Mutating a nanobody against a clostridial cell wall hydrolase

The target is a cell wall hydrolase from Clostridia: MNTTKAALSEQDIPMPVDEYEVLCKIVQAEAGNQDEKGKLLVANVVLNRVEHHVFPDTVTDVVFQDNGGVTQFAPTKNGAYTKSEVTIETMQAVNRALAGEDVSEGALYFKAGTENTWGNHEYLFSHGNHVFFK

The starting nanobody, numbered sequentially along its chain: QVQLVESGGGLVQPGGRLRLSCAASGFTSYILLYQWYRQSPGTERELVAAISDVFPVTDYGDSVKGRFTISRDNAKTTVYLEMNSLKPEDTATYYCSALAGRRFYWGRGTQVTVSS

Folding the sequences together gives this model.
């Protein structure tokens, strides 16, 4: 029943503190009022972008990306990022994502609301106040 | 080798005070969060207090707010729990926990018993 995971302590690479701060603050700003899964999903999207070739390869650059004047994360422009106060619940959700837990089905985008269509993007699912896309 | 060692538990009368210590050693990753949890027999562990070095956040369980204070030393290797106005319902094993890298580490606990 218990499949022993590889000893994470031997493979634990320290998360750079400044990258961790950015990830926590954007998750708090985007999903502070969401349940733990909602926070985990937003962290998953940011990390999925970091791993995807069309996006920058750091959390900071993904979060503050401005493609041709189109801000990718609204809280970076409207003051919510700067004002976000990271909670322990948000830290816990971010740490689940950093440990490799991905429940997003490969999502690269999310939007607030309930509308499940967005241009040519593939709808994946909804959770809480967010809709997730590829 | 990573180690968290709690001390300072004991027997105290209601209204009394104790100071718990948690000494951290052997960590190779930056410690993001220290927590104190407690558990009585037959119950789930409950959060008592938490402190982060990365963010200016402290948090307390509702039943201990105003009575307990979490702090850490300047070297950030020892975390304290000041426990004032102790009540019989504070009787529990108190565990120190540290979040480093991608996992939580736990101490073995120290017993606090509040009884007349």
């Amino acid at each position: 029943m218990n499949t022993t995971k590889a000893a994470l302590s031997e493979q634990d690479i320290p998360m750079p503190v400044d990258e961790y701060e950015v990830l926590c603050k954007i998750v708090q700003a985007e999903a502070g009022n969401q349940d733990e899964k909602g926070k985990l999903l937003v962290a998953n999207v940011v990390l999925n972008r970091v791993e995807h070739h069309v996006f920058p390869d750091t959390v900071t650059d993904v979060v503050f990306q401005d493609n041709g004047g189109v801000t990718q994360f609204a809280p970076t422009k409207n003051g919510a990022y700067t004002k976000s106060e990271v909670t322990i619940e948000t830290m816990q959700a971010v740490n689940r994502a950093l440990a490799g837990e991905d429940v997003s089905e490969g999502a690269l985008y999310f939007k607030a609301g309930t509308e499940n269509t967005w241009g040519n993007h593939e709808y994946l699912f909804s959770h809480g106040n967010h809709v997730f896309f590829k | 080798q990573v180690q968290l060692v709690e001390s300072g538990g004991g027997l105290v009368q209601p209204g009394g005070r104790l100071r718990l210590s948690c000494a951290a050693s052997g960590f190779t990753s930056y410690i993001l969060l220290y927590q104190w949890y407690r558990q009585s027999p037959g119950t789930e562990r409950e959060l008592v207090a938490a402190i982060s070095d990365v963010f200016p956040v402290t948090d307390y369980g509702d039943s201990v707010k105003g009575r307990f204070t979490i702090s850490r030393d300047n070297a950030k290797t020892t975390v304290y729990l000041e426990m004032n106005s102790l009540k019989p319902e504070d009787t529990a094993t108190y565990y120190c926990s540290a979040l480093a890298g991608r996992r939580f580490y736990w101490g073995r606990g120290t017993q606090v018993t509040v009884s007349s």

All structures and outcomes here are computed predictions, untested by experiment.

Does the nanobody mutation Phe55His, in CDR2, favour or disfavour binding?

Prediction: It disfavours binding. Phe55 rests against the target's Tyr20, Glu21, Cys24, Val86 and Met91, whereas the histidine design has no reliable pose. A smaller, more polar ring may suit this largely nonpolar patch poorly. The starting design remains the current lead.

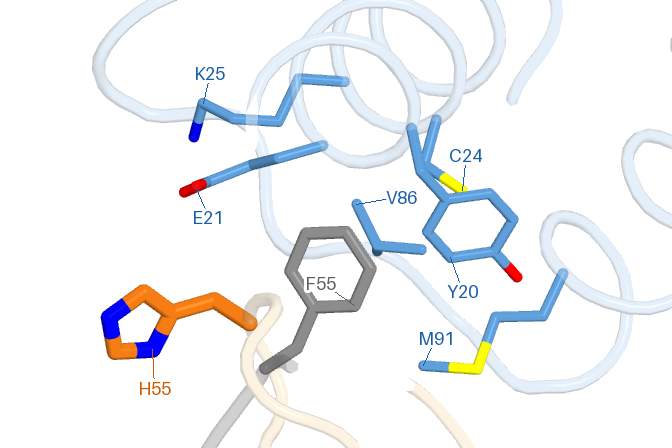
Phe55His near target Tyr20, Cys24 and Met91, with the old side chain gray, the new one orange and target residues blue. In every panel, a dashed line is a polar contact in that particular model; the text follows the consensus of the predictions, so the two can differ.

What is the likely effect of Phe55Ile?

Prediction: Likely no real change. Isoleucine keeps the target's Tyr20, Glu21 and Cys24 but no longer reaches Val86 or Met91. The pose shifts, and the nanobody's Val54 leaves target Glu21. A branched hydrocarbon apparently suffices despite these losses, but the mutation is not kept.

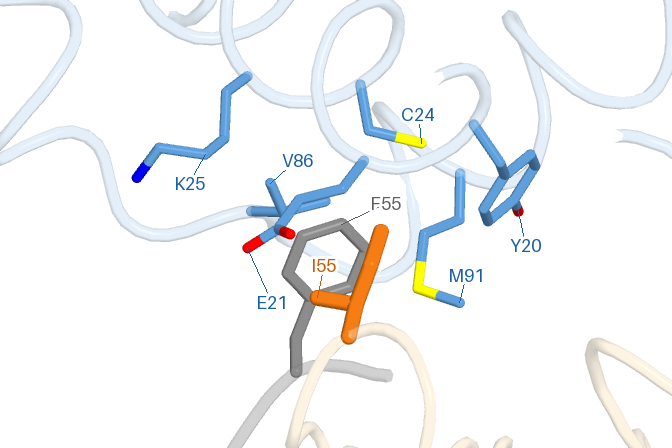
Phe55Ile near target Tyr20, Glu21 and Cys24.

Would swapping the current lead for the CDR3 variant Arg102Gly improve binding?

Prediction: No, it is a lateral move. Arginine lies against target Leu98, while glycine only grazes the loop at Ile13, Pro14 and Met15. New contacts may compensate: the nanobody's Gln35 hydrogen-bonds to target Asn95, its Leu47 backbone to Gln92, and its Val57 meets Met91. Arg102 stays.

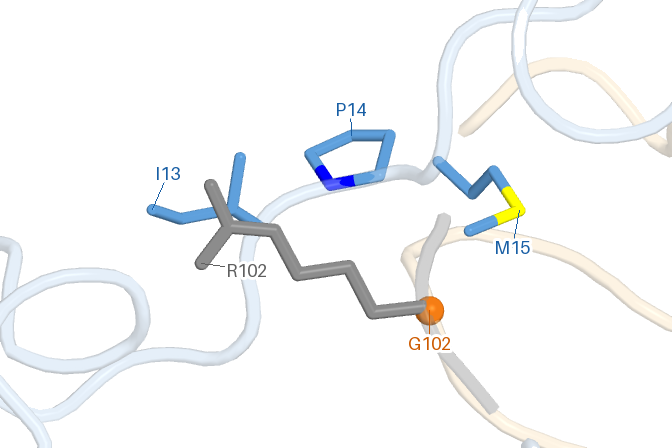
Arg102Gly near target Ile13, Pro14 and Met15, with the old binder laid onto the new pose.

Weaker or stronger: the nanobody with Leu32Phe in CDR1?

Prediction: Much stronger. Leucine touches only target Tyr20, whereas phenylalanine also reaches Met15 and Val17, so the broad ring probably covers this hydrophobic surface better. Although Phe55 loses target Tyr20, the nanobody's Gln35 gains a hydrogen bond to Gln92, its Val57 meets Ile88 and its Phe104 meets Ala99. This design becomes the current lead.

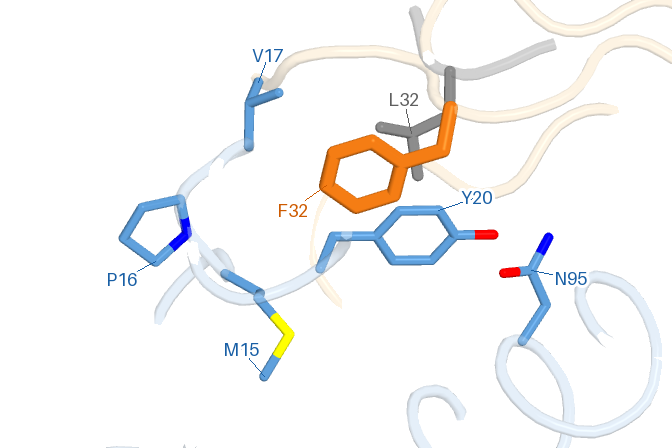
Leu32Phe near target Met15, Val17 and Tyr20.

How does Leu99Ile, in CDR3, compare with the current lead?

Prediction: It probably matches it. Leucine sits against the target's helical Asn95 and Leu98, and isoleucine retains only Asn95. The side chains are alike in size and hydrophobicity, which may be why the change matters little. The current lead is unchanged.

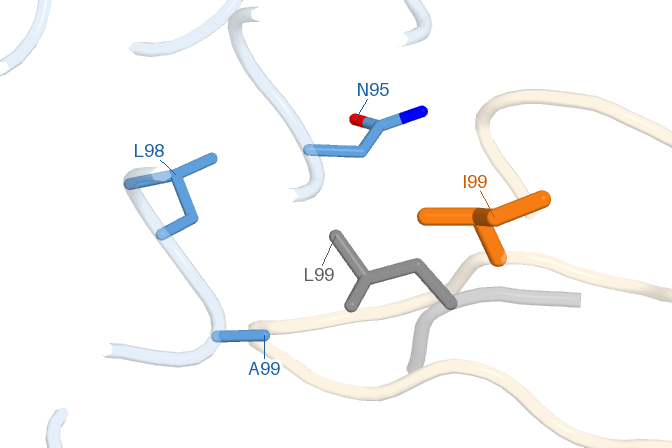
Leu99Ile near target Asn95, Leu98 and Ala99.

Is the CDR2 variant Ala50Tyr a stronger binder?

Prediction: No, it is far weaker. Alanine nestles against target Ile88, and tyrosine extends to Gln92 as well. The pose shifts, and although Phe55 regains target Tyr20, the nanobody's Gln35 loses its hydrogen bond to Gln92. The ring probably needs more room than this helix face allows, and it is dropped.

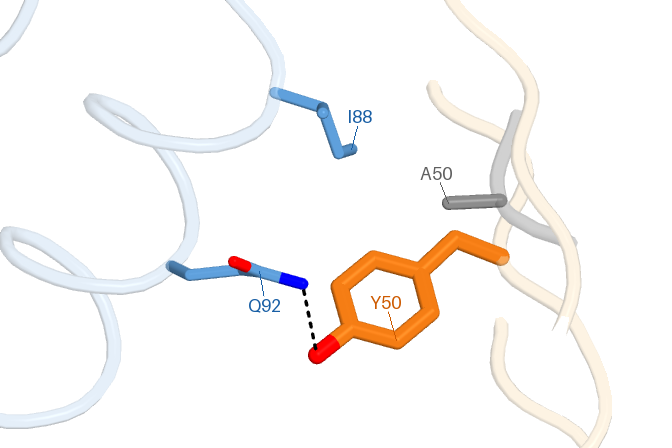
Ala50Tyr near target Ile88 and Gln92.

Does Ala50Leu favour or disfavour binding?

Prediction: It disfavours binding. Leucine trades alanine's contact with target Ile88 for one with Gln92. The nanobody's Phe55 and Val57 pick up target Tyr20 and Met91 respectively, but its Leu33 loses Met91 and the Gln35 hydrogen bond disappears again. Both larger residues fare worse, suggesting a tight space, so alanine stays.

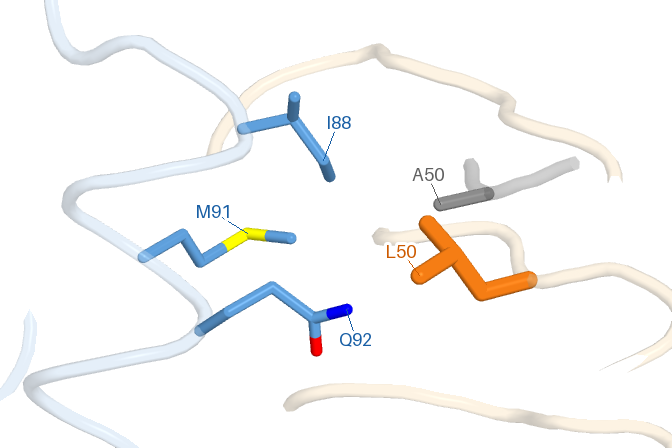
Ala50Leu near target Ile88, Met91 and Gln92.

What is the likely effect of Asp53Val in CDR2?

Prediction: Likely a large loss in binding. Neither residue makes lasting contact with the target, yet the nanobody's Leu33 comes away from target Met91 and its Gln35 stops bonding to Gln92. Direct contacts offer no explanation, though aspartate may help shape the loop. Asp53 is retained.

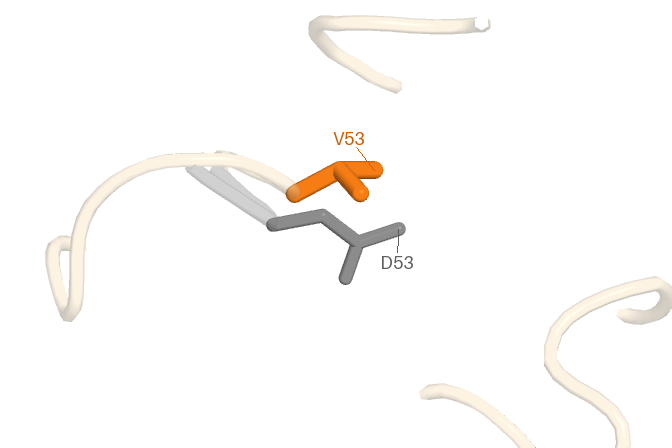
Asp53Val, with no target residue close enough to draw.

Would swapping the current lead for the Arg102Met variant improve binding?

Prediction: No, it is a major setback. In the current lead, arginine lies against target Asp12 and Leu98, while methionine merely brushes Ile13, Met15, Leu98 and Ala99. Losing a positive charge near Asp12 may contribute. However, glycine was tolerated before Leu32Phe, so any need for arginine seems to depend on the surrounding design. Arg102 stays.

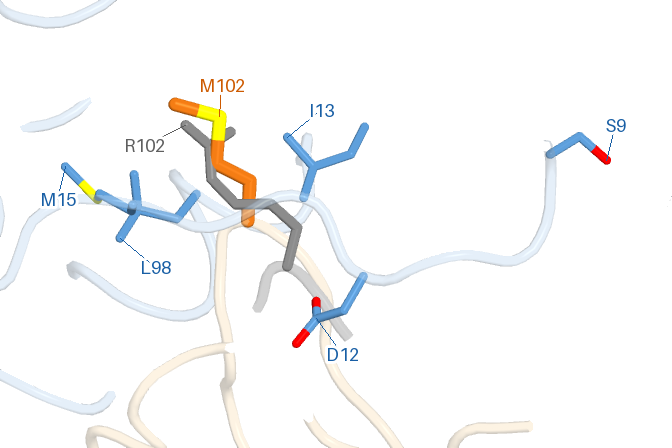
Arg102Met near target Asp12, Ile13, Met15 and Leu98.

Weaker or stronger: the nanobody with Phe55Met?

Prediction: Much weaker. Phenylalanine now spans target Glu21, Cys24, Lys25, Val86 and Met91, but methionine reaches only Tyr20 and Glu21, and the pose moves. The nanobody's Tyr30 loses target Val17, Phe32 loses Met15, and Gln35 loses its bond to Gln92. Fresh contacts from its Leu33, Tyr37 and Leu47 do not make up for this. Since isoleucine was tolerated in the starting design, methionine's flexibility may matter more than its lack of a ring. The current lead stands.

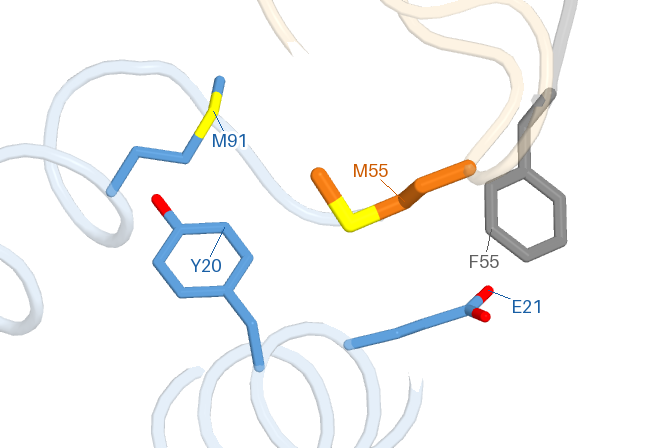
Phe55Met near target Tyr20, Glu21 and Met91, with the old binder laid onto the new pose.

How does Thr58Gly, in CDR2, compare with the current lead?

Prediction: It probably falls far short. Threonine makes only glancing contact with target Ile88, and the glycine design cannot be placed with confidence. So light a contact hardly explains the loss, but glycine may loosen the backbone beside the nanobody's Val57 and Asp59. Threonine stays.

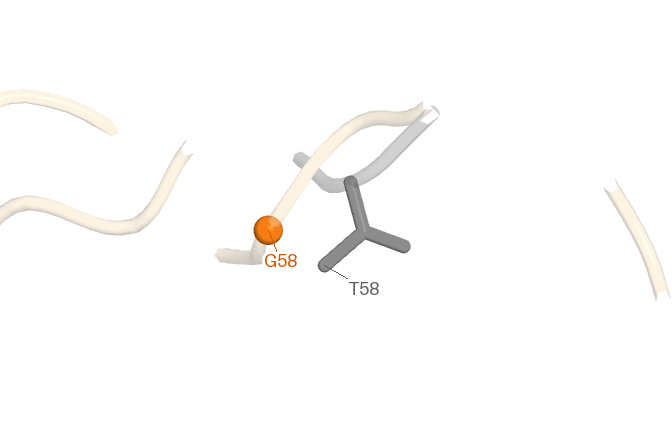
Thr58Gly, with no target residue close enough to draw.

Is the Leu99Phe variant a stronger binder?

Prediction: Yes, stronger. Phenylalanine meets the same target residues as leucine, Asn95 and Leu98, so new partners do not explain the gain. Its larger, flat surface may cover the helix more fully than leucine or isoleucine can. This design, carrying Leu32Phe and Leu99Phe, becomes the current lead.

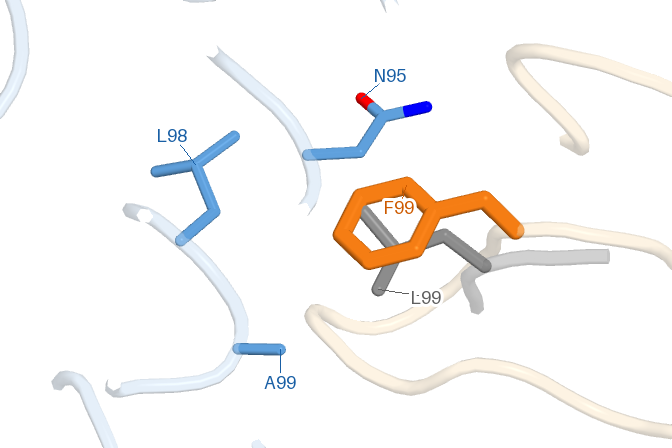
Leu99Phe near target Asn95, Leu98 and Ala99.

Does Val57Ile, in CDR2, favour or disfavour binding?

Prediction: It does neither. Both branched hydrophobic side chains lean on target Ile88, and the extra carbon finds no new partner. The current lead keeps valine.

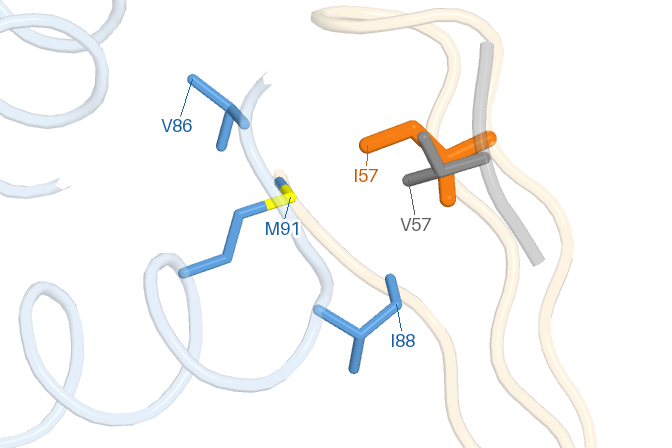
Val57Ile near target Val86, Ile88 and Met91.

What is the likely effect of Phe55Tyr?

Prediction: Likely little change. Tyrosine preserves the ring's contacts with target Glu21, Cys24, Val86 and Met91, loses Lys25, and adds a hydrogen bond to the Glu21 backbone. Elsewhere, the nanobody's Arg102 gains target Met15 while its Ser29 loses Pro14. The new bond may only repay the cost of taking a hydroxyl out of water. Phe55 stays.

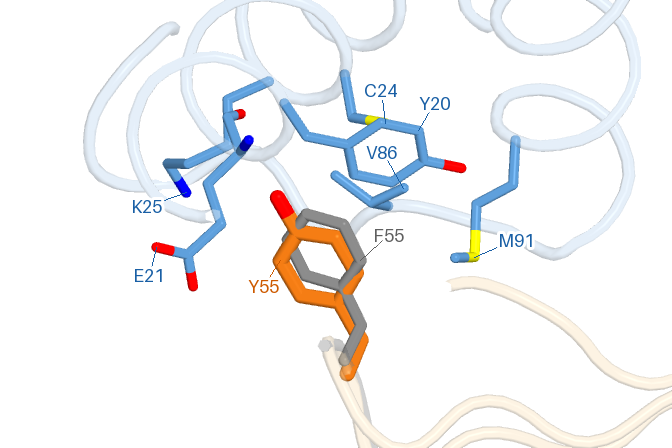
Phe55Tyr near target Glu21, Cys24, Val86 and Met91.

Would swapping the current lead for the CDR2 variant Ser52Lys improve binding?

Prediction: No, it is a severe setback. Serine tucks against target Met91, while the lysine design yields no dependable pose. A long, charged side chain is probably hard to accommodate on this close, hydrophobic surface, and the mutation is discarded.

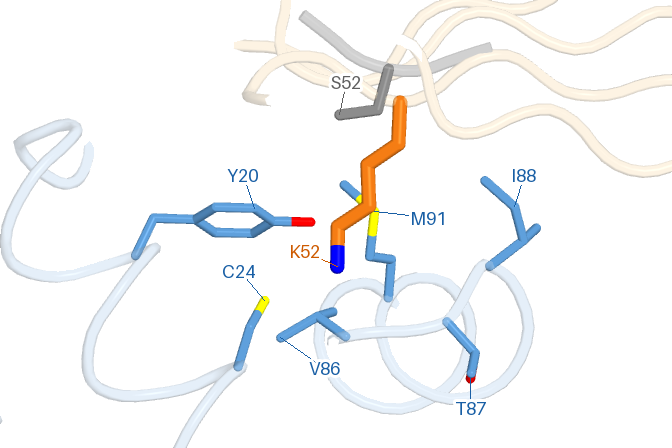
Ser52Lys near target Cys24, Val86, Ile88 and Met91, with the variant laid onto the earlier design's pose.

The best design overall carries Leu32Phe and Leu99Phe. It has a confidently modelled interface and is predicted to bind far better than the starting nanobody.

Its sequence is: QVQLVESGGGLVQPGGRLRLSCAASGFTSYIFLYQWYRQSPGTERELVAAISDVFPVTDYGDSVKGRFTISRDNAKTTVYLEMNSLKPEDTATYYCSAFAGRRFYWGRGTQVTVSS

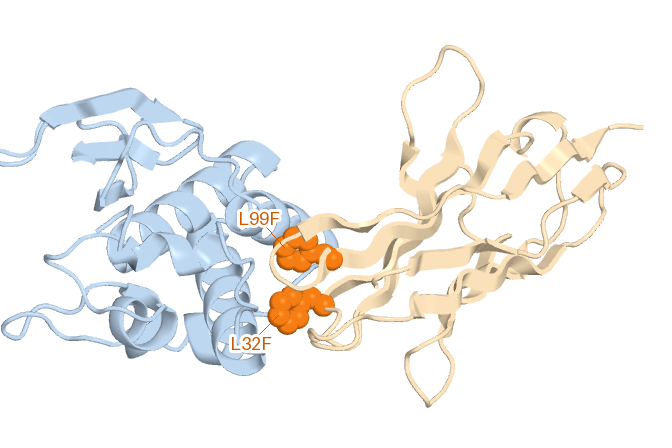
The final complex, with the target pale blue, the nanobody pale orange and the mutated side chains as orange spheres.

For this target, the predictions favour aromatic rings laid over helical surfaces: the nanobody's Phe32 against target Val17 and Tyr20, and its Phe99 against Asn95 and Leu98. Nanobody position 55, facing target Glu21, Cys24, Val86 and Met91, seems to need a fairly rigid, mostly nonpolar side chain. Phenylalanine and tyrosine serve about equally, as does isoleucine in the starting design, while histidine and methionine fare worse.

Near target Ile88 and Met91, the predictions favour small residues at nanobody positions 50 and 52, and valine or isoleucine at 57. They also favour keeping Arg102 once Phe32 is present, and preserving the hydrogen bond from the nanobody's Gln35 to target Gln92, whose loss accompanies several setbacks. The changes to avoid are bulk at 50, a long charged side chain at 52, and valine at 53 or glycine at 58, positions that appear to matter despite little or no contact with the target.